# Nanobody mutations against a SiaC family protein

The target is a SiaC family regulatory phosphoprotein domain-containing protein from Eubacteriales.

Target sequence: MDIQFRYEKSERYSDDRIEVYANKANIGTLSTMAVAPDQLCWSPDTMTYNVKFQFRNEETFMAVVEELKRYKNEHGYKYLTIWTYNEGYASKLDRDMLERAGFKNLPDEHPACMFLE

Starting nanobody, numbered sequentially: QVQLVESGGGSVQPGGSLRLSCVVSGYTFSDYYIGWFRQVPGKGLEWVSGIFPRVSYSYYADSVKGRFTISQDNAKNTVYLQMNSLKPEDTAMYYCAAIRPNGDTGRFEQYWGKGTQVTVSS

All structures and binding effects described here are computed rather than measured.

## CDR3 and its neighbors

The first design puts phenylalanine in place of both the nanobody's Tyr33 and Pro101. Tyr33 hydrogen-bonds to the backbone of target Val35 and touches Trp83, while Pro101 rests against target Thr46, Thr48 and Tyr85. The modelled interface deteriorates sharply, and no reliable binding mode emerges. Losing the hydroxyl could matter, as could replacing a compact, rigid proline with a bulky ring.

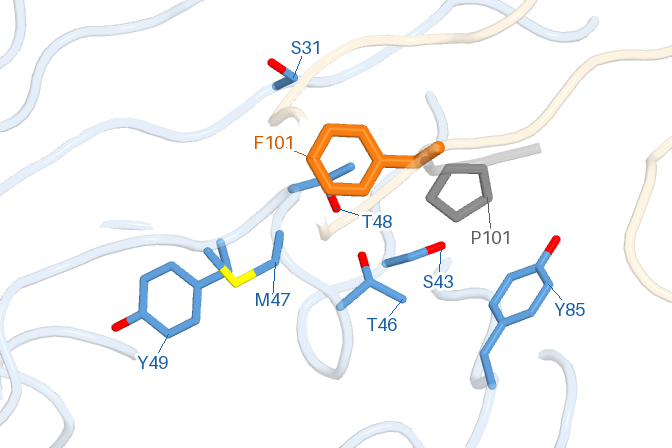
Phenylalanine in place of Pro101, overlaid on the earlier pose near target Thr46, Thr48 and Tyr85, with the old side chain gray, the new one orange and target residues blue. Only one of the repeated predictions is pictured each time, with dashes for its possible hydrogen bonds; the discussion ignores those that don't recur across predictions.

Next come serine in place of Asn102, which has no stable target contact, and valine in place of Gly103, which grazes target Met47. Predicted affinity is higher, and this becomes the working design. Both new residues only brush Met47, but nanobody Pro101 gains target Trp83 and framework Phe37 reaches target Tyr13. The benefit may come from a better-seated loop, since valine restricts the backbone more than glycine.

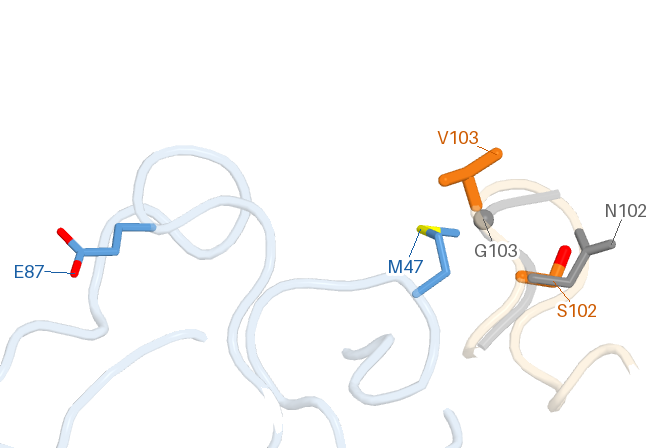
Ser102 and Val103, replacing asparagine and glycine, near target Met47 and Glu87.

Isoleucine then replaces Arg100, which lightly touches target Trp83 and Tyr85, and histidine replaces Gly106, whose backbone hydrogen-bonds to target Ser31. The pair is predicted to destabilize the complex and is dropped. His106 keeps that bond and adds contacts with target Met47 and Asn50, but Ile100 makes no lasting contact. The pose shifts and nanobody Tyr33 and Pro101 lose Trp83, which may outweigh the gains.

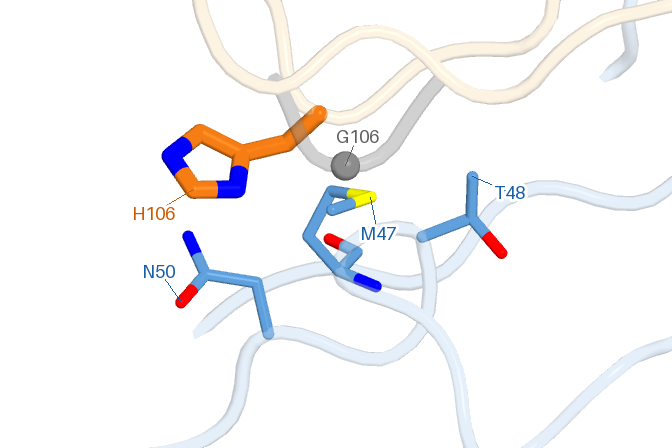
Histidine in place of Gly106, beside target Met47, Thr48 and Asn50.

Another design tries methionine in place of Arg100, again at the edge of target Trp83 and Tyr85, and restores asparagine in place of Ser102, beside Met47. Predicted affinity is lower than for the working design. Met100 finds no partner, and nanobody Asp31 loses its backbone bond to Tyr85. Arginine may help position the loop, though the reversion could also be responsible.

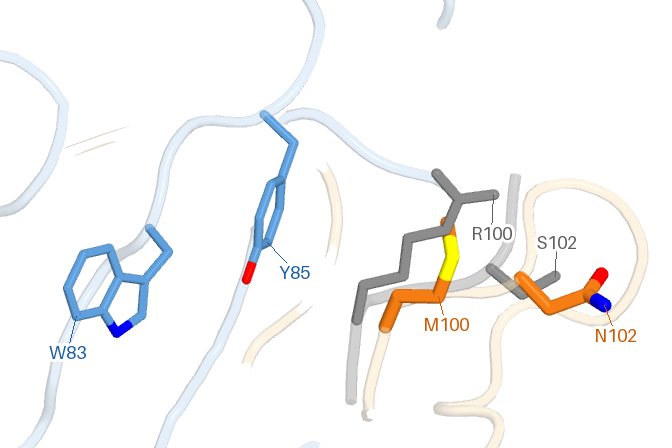
The Met100 and Asn102 mutations, with target Trp83 and Tyr85.

## CDR2 and the adjoining loops

Phenylalanine in place of Tyr33, the partner of target Val35 and Trp83, now accompanies arginine in place of Tyr57, which lies against target Leu106. Predicted affinity is essentially unchanged, and neither mutation is kept. Phe33 retains only its packing with Val35, while Arg57 keeps Leu106 and forms a salt bridge with target Glu109. Gain and loss may cancel. Since Phe33 is tolerated here, Phe101 is the likelier problem in the first design.

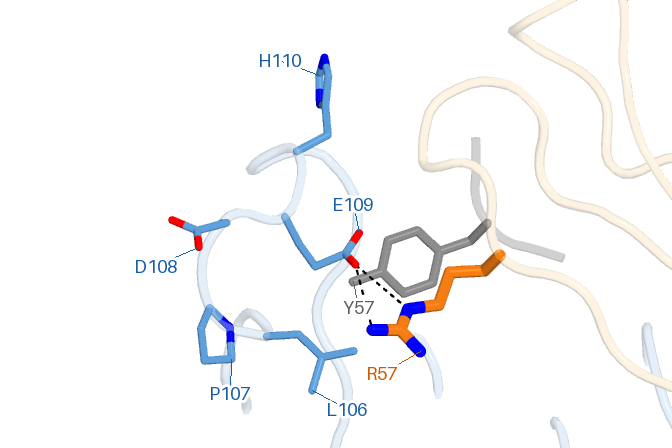
Arginine in place of Tyr57, along the target segment from Leu106 to His110.

The next design has glutamate in place of Tyr59, which contacts target Gln39, and arginine in place of Ser102, at the fringe of Met47. Predicted affinity is far lower, with no dependable pose to inspect. Trading an aromatic surface for a charge may be costly, but the long arginine could equally disturb CDR3.

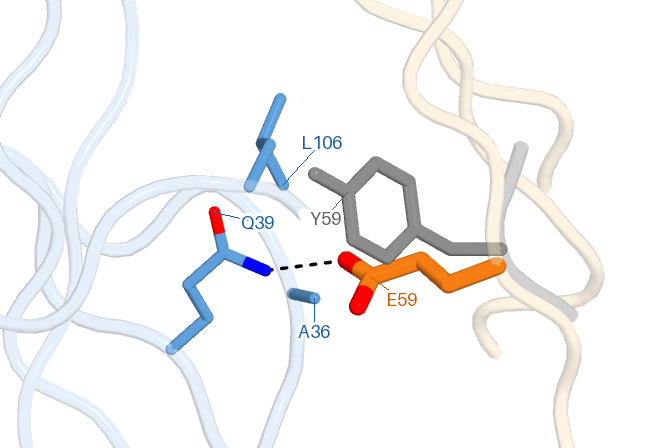
Glutamate in place of Tyr59, near target Ala36, Gln39 and Leu106.

Valine in place of Pro53 alters a CDR2 residue with no persistent target contact. The modelled interface improves, and Val53 joins the working design. It makes no contact either, although neighboring Phe52 gains target Cys41 and nanobody Gln110 leaves target Met33. This single mutation probably acts indirectly, with the loss of proline's backbone constraint letting CDR2 settle differently.

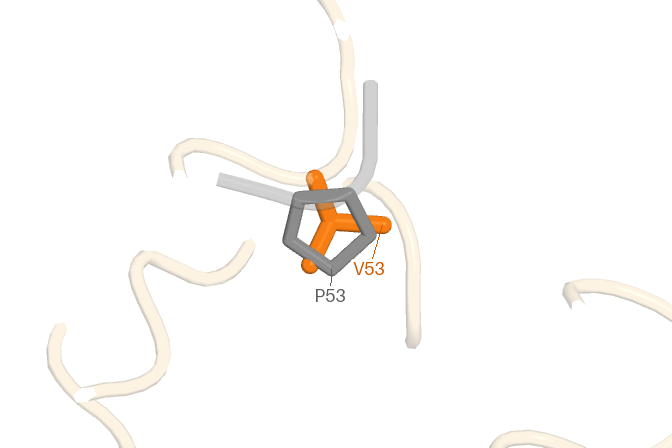
Valine in place of Pro53, with no target residue close enough to draw.

## Around target Met33 and Ser31

Alanine in place of Ile99, which leans on target Met33, is paired with arginine in place of Gln110, now hydrogen-bonded to target Ser14. The modelled interface deteriorates, so the working design stands. Arg110 reaches Met33, but Ala99 scarcely does. A methyl group probably covers this hydrophobic side chain less well than isoleucine.

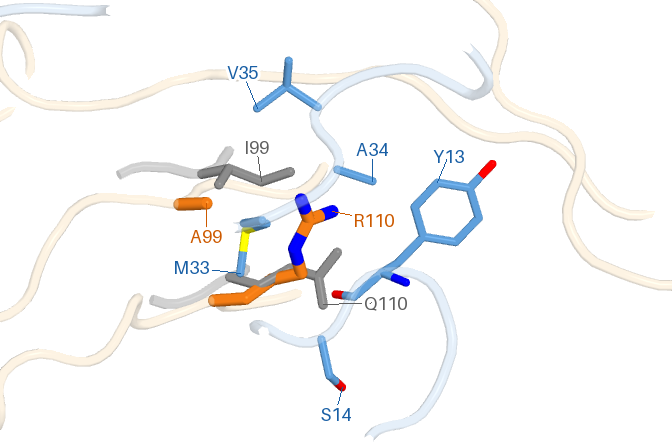
Ala99 and Arg110, replacing isoleucine and glutamine, near target Ser14, Met33 and Val35.

Alanine in place of Ile99 is tried again, with asparagine in place of Arg100, changing the residues beside target Met33, Trp83 and Tyr85. This is predicted to destabilize the complex severely, and the nanobody cannot be placed with confidence. Shortening both neighbors may leave the base of CDR3 poorly supported.

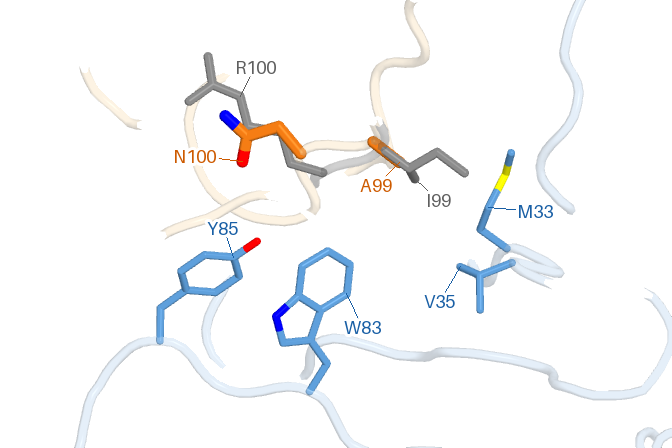
Ala99 and Asn100, overlaid on the earlier pose near target Met33, Val35, Trp83 and Tyr85.

Valine in place of Ile99, a smaller change against target Met33, comes with asparagine in place of Arg107. That arginine forms a salt bridge with target Asp15 and lies along Tyr13 and the like-charged Arg17. Predicted affinity is lower, and both mutations are discarded. Val99 still contacts Met33, and Asn107 hydrogen-bonds to Arg17 and Ser31. These neutral bonds may not repay the lost salt bridge and packing.

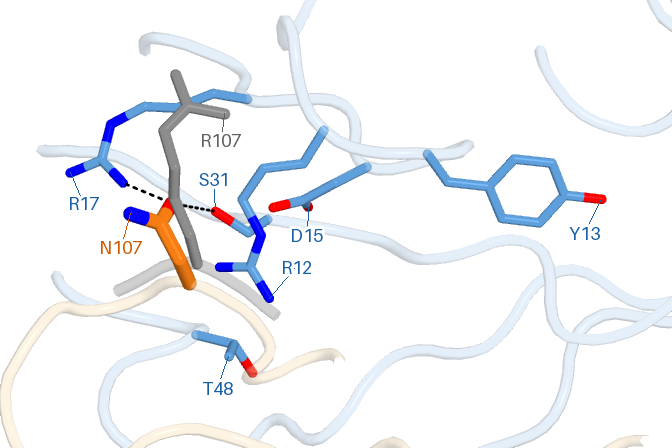
Asparagine in place of Arg107, among target Tyr13, Asp15, Arg17 and Ser31.

The following design puts isoleucine in place of Phe52, which meets target Cys41 and Trp83, and arginine in place of Gly106, the backbone partner of Ser31. The modelled interface deteriorates greatly. Ile52 only skims Trp83 and Cys113. Arg106 keeps the Ser31 bond and reaches target Asn50, but nanobody Phe108 loses target Asp15. Reduced aromatic packing and a rearranged CDR3 could both contribute.

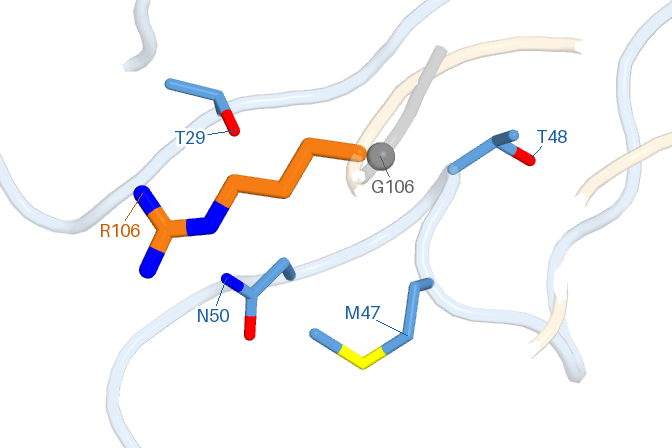
Arginine in place of Gly106, near target Thr29, Met47, Thr48 and Asn50.

Arginine then replaces Pro101, nestled among target Ser43, Thr46, Trp83 and Tyr85, while alanine replaces Gly106 beside Ser31. Predicted affinity is much lower, and no credible pose results. As with phenylalanine, position 101 may lack room, and the loop may also depend on glycine's backbone freedom at 106.

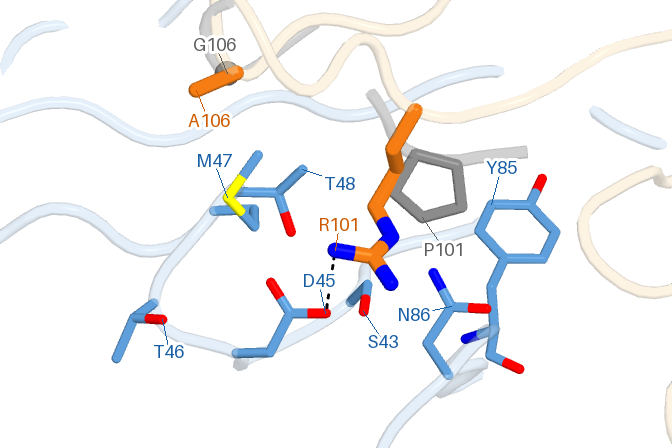
Arg101 and Ala106, replacing proline and glycine, near target Ser43, Thr46, Thr48 and Tyr85.

## CDR2, CDR1 and the base of CDR3

Threonine in place of Ser58 adds a methyl group to a residue that makes no regular target contact. The modelled interface holds steady, and serine stays. Thr58 also remains clear of the target, which probably explains the indifference.

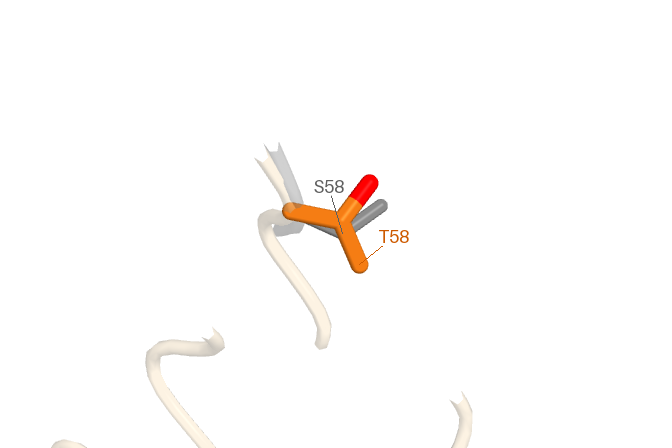
Threonine in place of Ser58, with no target residue near enough to show.

Methionine in place of Asp31, which touches target Tyr85 and bonds to it through the backbone, is combined with tyrosine in place of Ile99, against Met33. Together they are predicted to destabilize the complex strongly. Met31 loses Tyr85, and although Tyr99 still meets Met33, nanobody Pro101 and Phe108 lose Trp83. The larger ring may displace CDR3 just as CDR1 loses an anchor.

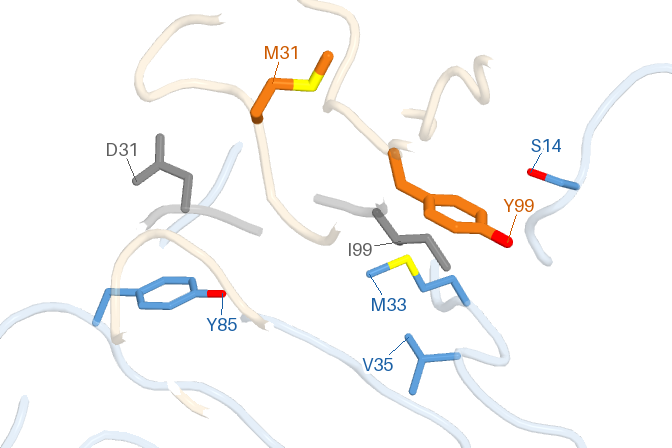
Met31 and Tyr99, replacing aspartate and isoleucine, with target Met33, Val35 and Tyr85.

Aspartate now goes in place of Tyr33, which contacts target Val35 and Trp83, and arginine in place of Gln110, bonded to Ser14. Predicted affinity is higher, and both enter the working design. Asp33 stays against Val35 and hydrogen-bonds to Trp83, presumably at the indole NH. Arg110 lies along target Met33 and bonds to the Ala34 backbone, while nanobody Tyr57 gains Trp83. Either mutation could supply the benefit, and Ala99 now looks the likelier liability in the earlier Arg110 design.

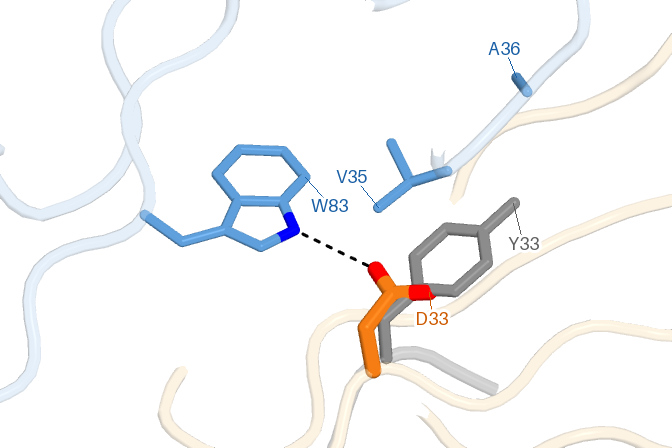
Aspartate in place of Tyr33, beside target Val35, Ala36 and Trp83.

Glutamate in place of Ile99, now touching target Met33 and Val35, is tested with lysine in place of Phe108. That phenylalanine bonds through its backbone to target Ser31 and sits among Thr32, Met33, Cys41, Trp42 and Thr48. The modelled interface deteriorates drastically, leaving no trustworthy pose. Burying charges where hydrophobic side chains fitted is the likely cost.

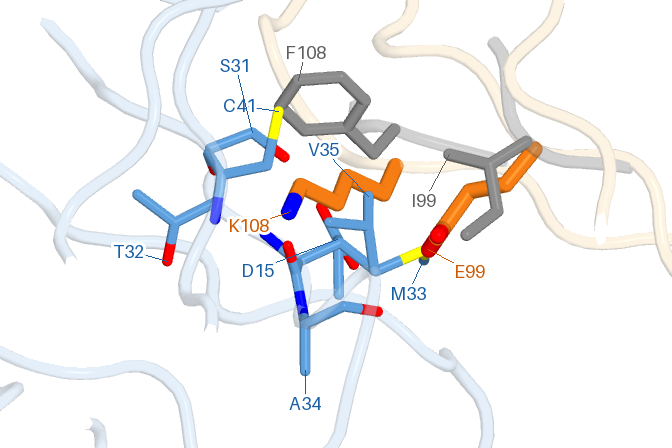
Glu99 and Lys108, overlaid on the earlier pose near target Ser31, Met33, Val35 and Cys41.

## What the target favors

The best design carries Asp33, Val53, Ser102, Val103 and Arg110. Its interface is confidently modelled, with predicted affinity far higher than at the start.

Final sequence: QVQLVESGGGSVQPGGSLRLSCVVSGYTFSDYDIGWFRQVPGKGLEWVSGIFVRVSYSYYADSVKGRFTISQDNAKNTVYLQMNSLKPEDTAMYYCAAIRPSVDTGRFERYWGKGTQVTVSS

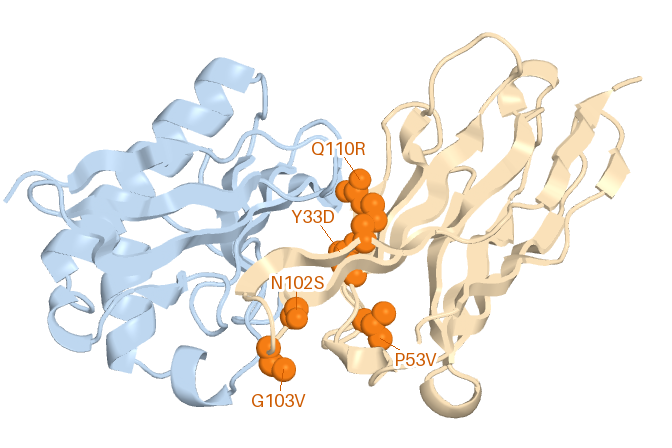
The final complex, with the target pale blue, the nanobody pale orange and side chains that differ from the start as orange spheres.

The predictions favor a hydrophobic center, with nanobody Ile99 on target Met33 and Val35, Phe108 against Met33, Cys41 and Trp42, and the aromatic Phe52, Tyr57 and Tyr59 around Trp83. Polar contacts complete the interface: nanobody Asp33 with target Trp83, the Asp31 backbone with Tyr85, Arg107 with Glu8 and Asp15, and Arg110 with the Ala34 backbone.

Loop shape also appears important. The predictions favor Val53 and the Ser102 and Val103 pair despite little direct contact, along with keeping Arg100, Pro101 and Gly106. They argue against enlarging positions 101 or 106, resizing Ile99, removing the ring at 52, or placing charges at 59, 99 or 108, though each of these cautions rests on paired mutations.